The target is an anti-sigma factor antagonist from Streptomyces.

Target sequence: MDRGTVGSASRGRLHVEIRHHGASAVVTVSGELDHHTADLLRESLEGCVDDGYARLVVDCSPLEFMDSTGLNVLLGARLKAEAAGGGVHLAGMQPVVARVFEITGAEAVFTVHDSVDAALAG

Starting minibinder sequence: MPLSKKEVEIVKAFAKKKNPDFAILFENYIKINEKEGFEIFFDILEYFGGMPDEVRKLVKKLIKAGRQ

Computed backbone of the complex, before any changes:
Amino acid sequence: MDRGTVGSASRGRLHVEIRHHGASAVVTVSGELDHHTADLLRESLEGCVDDGYARLVVDCSPLEFMDSTGLNVLLGARLKAEAAGGGVHLAGMQPVVARVFEITGAEAVFTVHDSVDAALAG
Amino acid sequence: MPLSKKEVEIVKAFAKKKNPDFAILFENYIKINEKEGFEIFFDILEYFGGMPDEVRKLVKKLIKAGRQ
């Protein structure tokens, strides 16, 4: 079953849901990603890579807020995933989150897609 | 620009040694030249293990001089 939820967890106002699609892990991030909640996402992404899913698709569509700590978690996950032969693809960013990537220029180091389906196709 | 070319290269070299992506980001922050971008860069370096005093002083200079 490639599409069922494999795991989910919450910390504060952040919820993380993981499912598998082929060799990819799709990690859906809901709510607020900040220094209080970022460890949950870091552990989830690192766990996916450790489990052999080095191609990470981070579904940001329900993500309502992200600060620089959240960006740092994504940068760290990218480094780990690329070392394992994969990478991090971001999908579905809302405007407030996209603004963080715009201000930092971080879209230059991530592969960004309009949707999870686009990320899984690429 | 509050930093000399040599000072920019000091920060960039440190950033690249940590993670090549950080050097790319630093170049973008220099191009944008906004206080918020340099503050984010400072936070990135602290999150990934901090920075030598020389680099710290230079990044703080960029924050102070950056556009609001």

All structures and binding outcomes described here were computed, and none was measured.

## Variant 1: I40T/F48Y

Both changes lay in helix 3 of the binder. The starting design could not be placed reliably on the target, so its residues had no known contacts. The variant ranked worse and was not reliably placed either. Each change put a hydroxyl on a hydrophobic site, but their effects could not be separated.

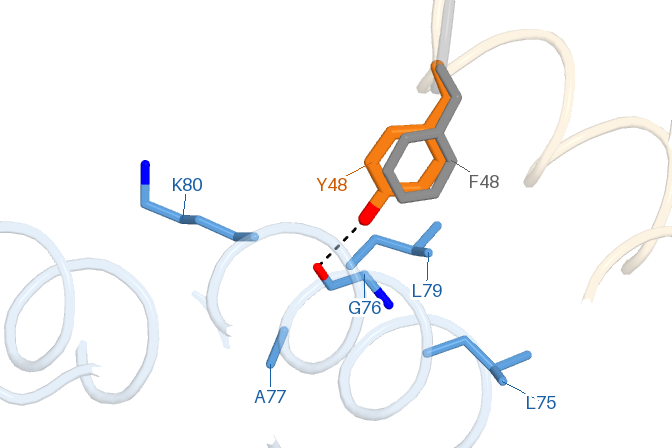
F48Y near target L75 and L79, with the old binder laid onto the new pose (old side chain gray, new one orange, target residues blue). Only one of the repeated predictions is pictured each time, with dashes for its possible hydrogen bonds; a bond that most other predictions lack is treated as absent in the text.

## Variant 2: I32T

In helix 2, binder I32, whose partners were unknown, became the smaller, more polar threonine. Predicted binding was essentially unchanged, and the starting design was retained. The binding geometry stayed uncertain.

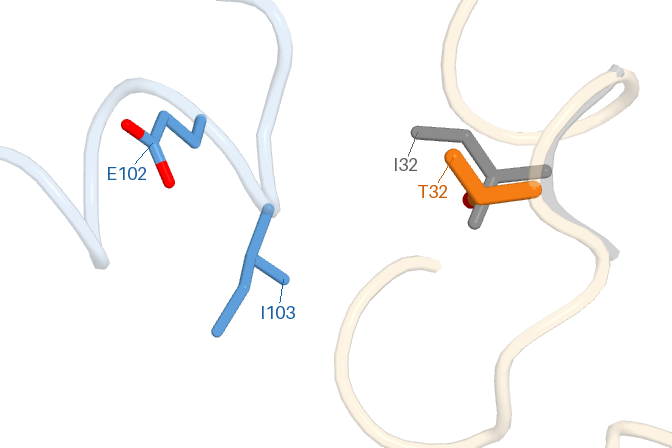
I32T with target E102 and I103.

## Variant 3: E36V/Y47F

These changes removed a charge and a hydroxyl from helix 3, at binder positions with no established contacts. Together they were predicted to impair binding. No dependable interface emerged to explain the loss.

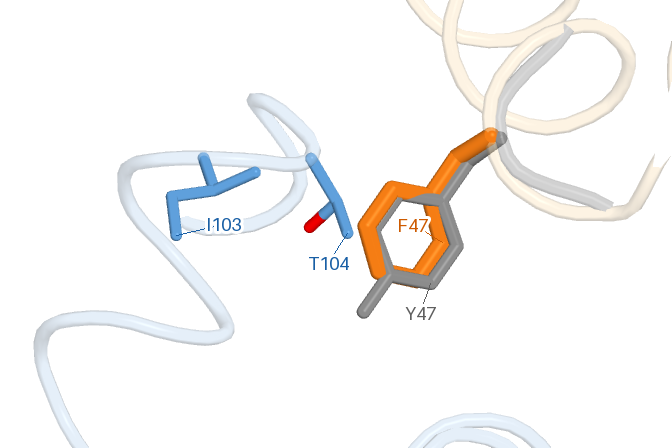
Y47F near target I103 and T104, with the old binder laid onto the new pose.

## Variant 4: D21E/F48M

Binder D21 in helix 2 became a longer acid, and the F48 ring in helix 3 became a flexible methionine. The pair ranked worse than the start. With neither complex well defined, the cause remained open.

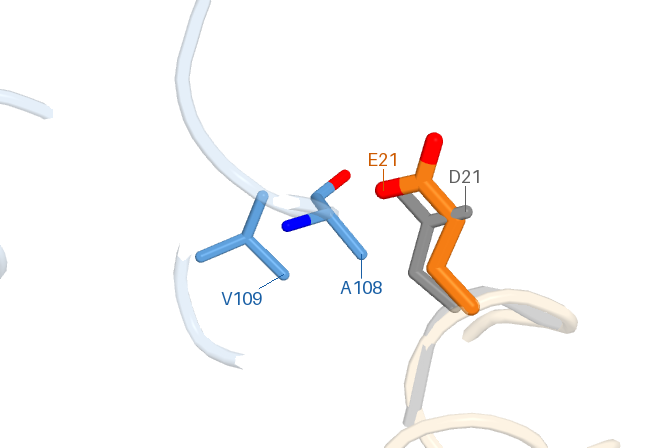
D21E near target A108 and V109, with the old binder superimposed on the new pose.

## Variant 5: I40V

This change shortened binder I40 in helix 3 by one carbon. The ranking hardly moved, and the change was not kept. Valine preserved the branched, hydrophobic character, which may explain the tolerance, although the placement remained unreliable.

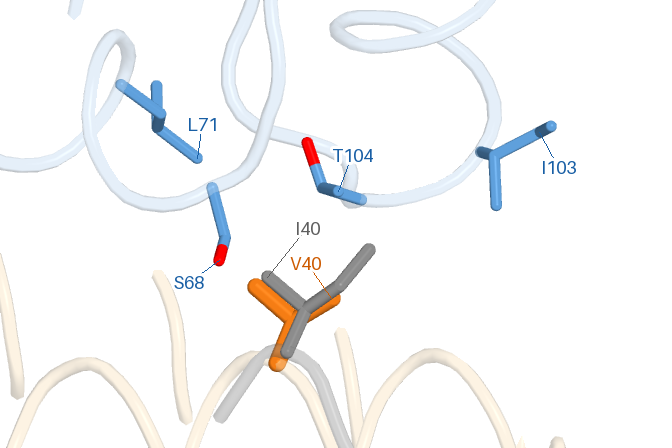
I40V among target S68, L71, I103 and T104.

## Variant 6: D21A/L25M

In helix 2, binder D21 lost its charge and L25 became an unbranched methionine. The combination left predicted binding about where it had been and was set aside. Contacts were unresolved both before and after.

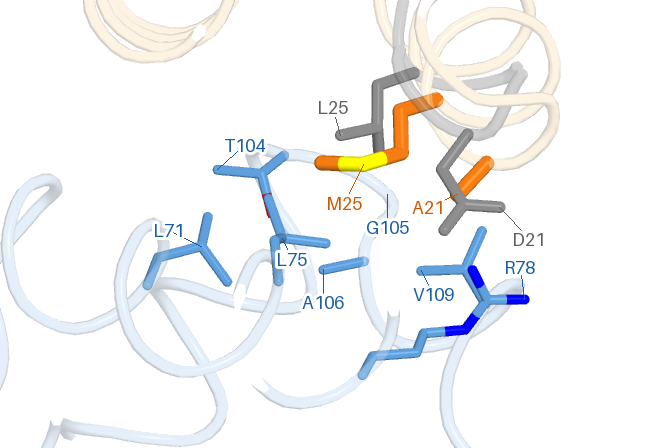
L25M and D21A with target residues including L75, R78, A106 and V109.

## Variant 7: L25M

Here the helix 2 methionine was introduced alone. It ranked about level with the start, which remained the best design so far. There was still no trustworthy pose, but comparison with variant 6 suggested that D21A had also mattered little in this background.

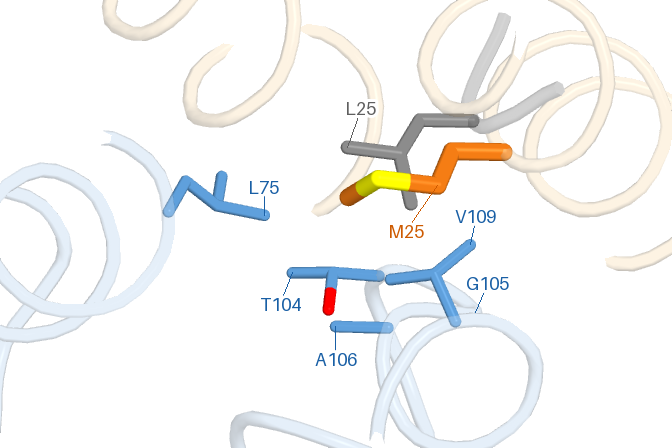
L25M beside target L75, T104, G105, A106 and V109.

## Variant 8: L25N

The same binder leucine was replaced by asparagine, similar in size but polar. This was predicted to diminish binding. Since methionine had been tolerated, position 25 appeared to prefer a hydrophobic side chain, though no contacts could be assigned.

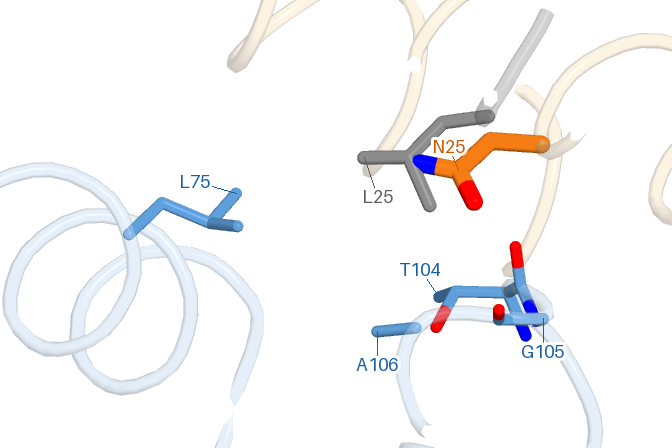
L25N beside target L75, T104, G105 and A106.

## Variant 9: D43I

Binder D43 in helix 3, with no identifiable partner, became a hydrophobic isoleucine. The variant ranked worse. Losing a small, charged side chain may have been costly, but the uncertain pose offered no structural explanation.

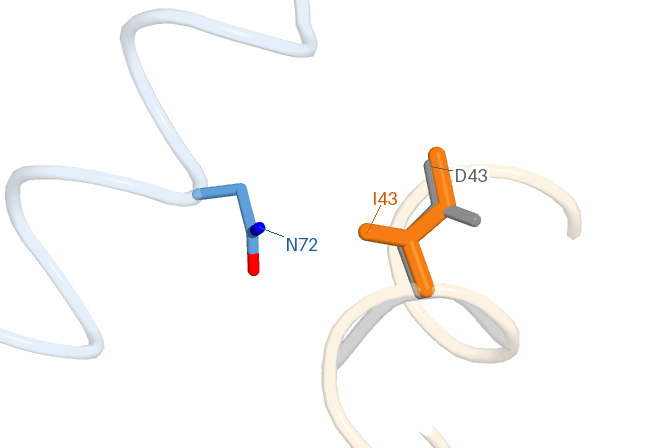
D43I near target N72, with the old binder laid onto the new pose.

## Variant 10: N19E/F48Q

Binder N19, in a loop, gained a negative charge, while F48 in helix 3 became a polar amide. The two changes were predicted to destabilize the complex. The interface remained undefined, and neither change could be blamed individually.

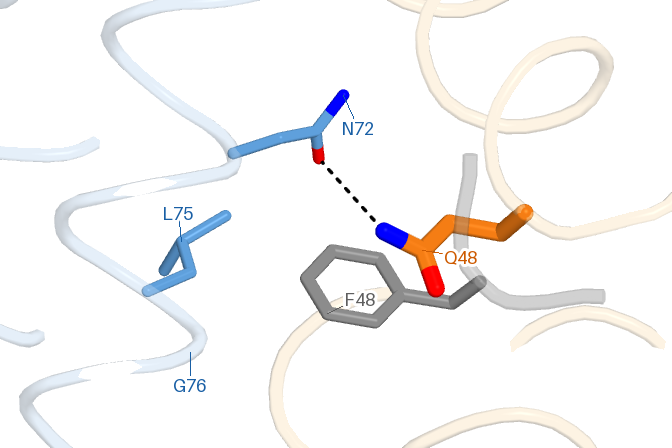
F48Q with target N72, L75 and G76.

## Variant 11: L25M/Y47Q

L25M in helix 2 was combined with glutamine in place of binder Y47 in helix 3. Neither old residue had assignable contacts. The variant was predicted to improve binding and became the best design so far, with both changes carried forward.

The binder now had a defined pose. Its M25 rested against target L75 and A106, while Q47 hydrogen-bonded to target S68, T69 and N72 and packed against T69. Because L25M alone had made little difference, the gain pointed to Y47Q, at least with M25 present. Glutamine's amide both donates and accepts hydrogen bonds, and it probably suited this polar stretch of target helix better than a bulky ring.

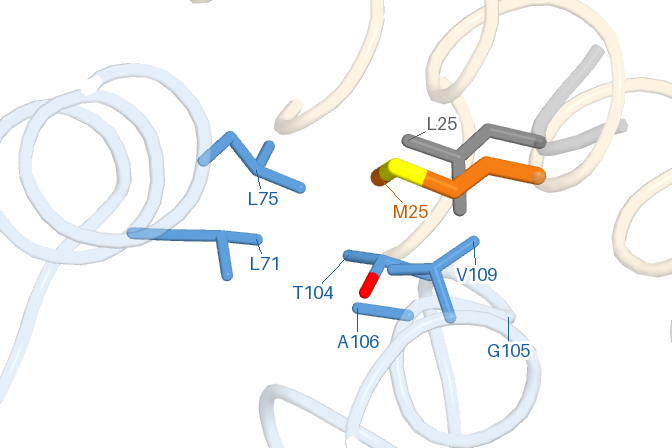
L25M with target residues including L71, L75, A106 and V109.

## Variant 12: G37L

Binder G37 in helix 3, which only grazed target I103 and T104, became leucine. The result ranked far worse than variant 11. The defined pose was lost, plausibly because there was too little room for a large side chain.

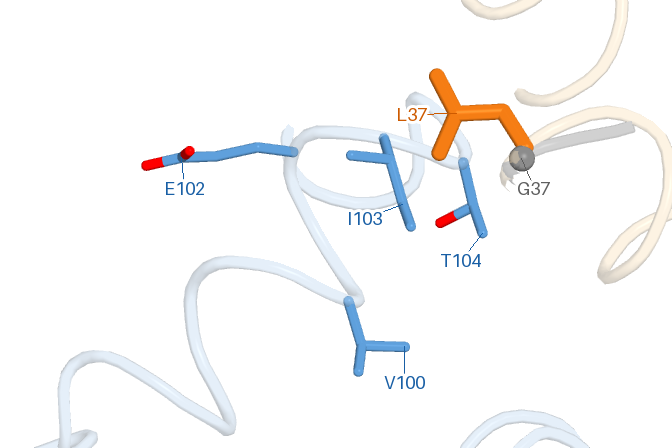
G37L near target V100, E102, I103 and T104, with the variant laid onto the earlier design's pose.

## Variant 13: G37F

Phenylalanine replaced the same glycine at the edge of target I103 and T104. This was predicted to impair binding, and the placement again became uncertain. Both substitutions were consistent with crowding, though size alone did not explain why leucine fared worse.

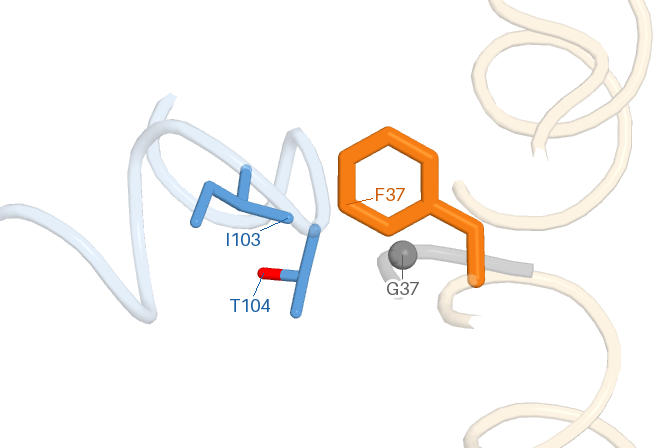
G37F beside target I103 and T104.

## Variant 14: M25L/I32Y

In helix 2, binder M25, which contacted target L75 and A106, reverted to leucine. Binder I32, in marginal contact with target E102, I103 and G105, became tyrosine. The pair ranked worse and had no reliable pose. Losing methionine's reach, adding tyrosine's bulk, or both could have been responsible.

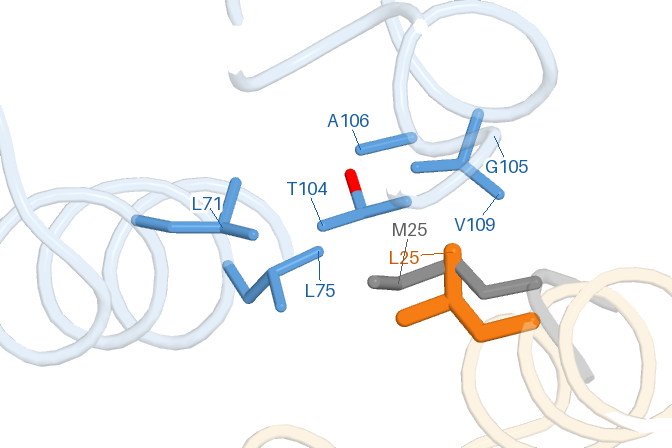
M25L with target residues including L75, T104 and A106.

## Variant 15: D43Y

Binder D43 in helix 3, which lightly brushed target S68, became tyrosine. The change was predicted to destabilize the complex severely, and contacts could no longer be assigned. Together with D43I, this suggested that larger, more hydrophobic residues were poorly suited to this site beside the target's polar patch.

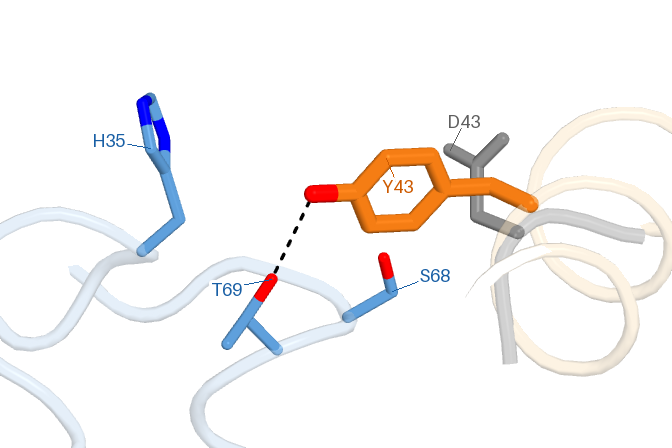
D43Y near target H35, S68 and T69.

## Variant 16: Q47E

Glutamate replaced binder Q47, the helix 3 residue hydrogen-bonded to target S68, T69 and N72. Predicted binding diminished, so variant 11 remained the best design so far. The new pose was unreliable. Glutamate has nearly the same shape but is charged and lacks the amide's hydrogen-bond donor, so the patch probably favored glutamine for its chemistry as well as its size.

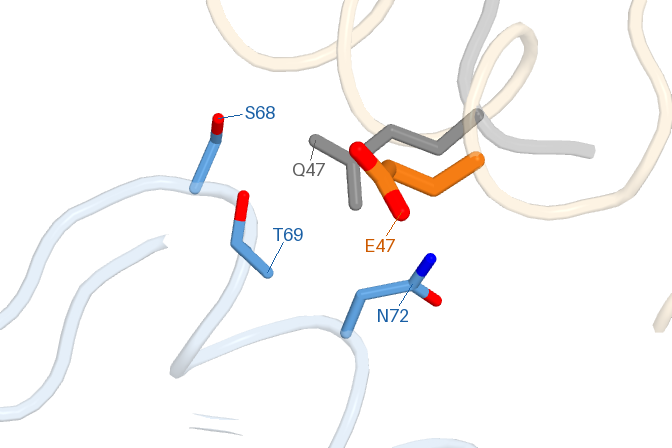
Q47E facing target S68, T69 and N72.

## Variant 17: Y29L

Binder Y29 in helix 2, which lay against target T104, became leucine. This was predicted to boost binding greatly, and it was carried forward in the new best design so far.

L29 kept the contact with target T104, and binder E34 gained packing against target I103. The smaller, nonpolar side chain may have let the binder settle more closely on this target helix, although the contacts alone did not account for so large a gain.

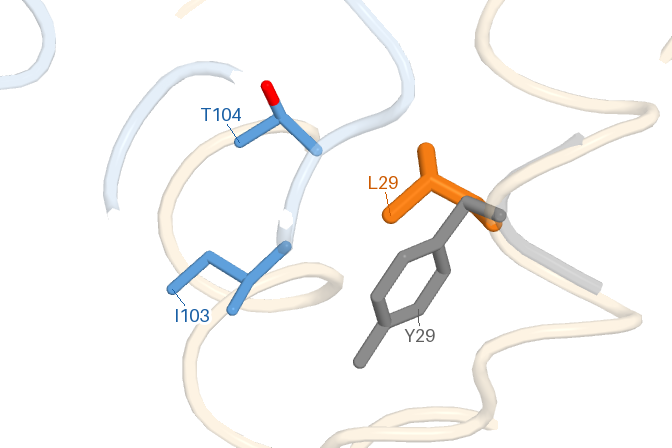
Y29L beside target I103 and T104.

## Variant 18: F22L/F48Q

Two binder rings were replaced: F22 in helix 2, which rested on target L75, and F48 in helix 3, which lay against target N72. The variant ranked better than variant 17, and both changes were kept.

L22 made only slight contact with target L75, while Q48 hydrogen-bonded to target N72. Elsewhere, binder D21, M25 and D43 gained packing against target R78, T104 and S68, respectively. Shedding bulk may have allowed a closer fit, with an amide complementing N72. Neither change was tested alone, however, and F48Q had ranked worse alongside N19E in the starting design, so any benefit from it may depend on context.

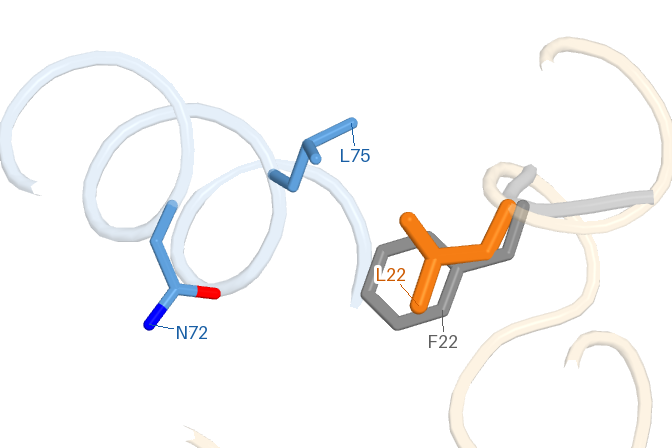
F22L with target N72 and L75.

## The best design and what the target favored

Variant 18 was the best design overall. Carrying F22L/L25M/Y29L/Y47Q/F48Q, it ranked far better than the start and had a confidently predicted interface.

Final sequence: MPLSKKEVEIVKAFAKKKNPDLAIMFENLIKINEKEGFEIFFDILEQQGGMPDEVRKLVKKLIKAGRQ

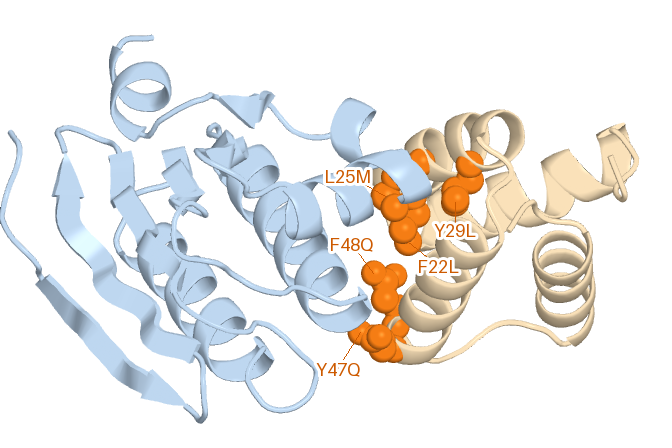
The final complex, with the target pale blue, the binder pale orange and side chains that differ from the start as orange spheres.

The predictions favored a hydrophobic center built from nonaromatic side chains. Binder M25 reached target L75, T104, G105, A106 and V109, with binder L29 also on T104 and I32 on I103. Binder I24 met target V109, I40 met S68 and T104, and I44 lay across L71, N72 and L75. Leucine in place of tyrosine at 29 had the clearest support, whereas I24 and I44 were never varied.

Beside that center, the target's polar S68, T69 and N72 were best matched by neutral amides, chiefly binder Q47 and, less certainly, Q48. Acidic binder residues met the target's arginines, with modelled salt bridges from D21 to R78 and from E34 and E36 to R99, although their individual value was not isolated.

The predictions argued against a polar asparagine at binder position 25, a negative charge at 47, and bulky hydrophobic replacements for G37 or D43. They favored keeping 37 small, 43 small and polar, 25 and 29 hydrophobic without rings, and 47 able both to donate and to accept hydrogen bonds.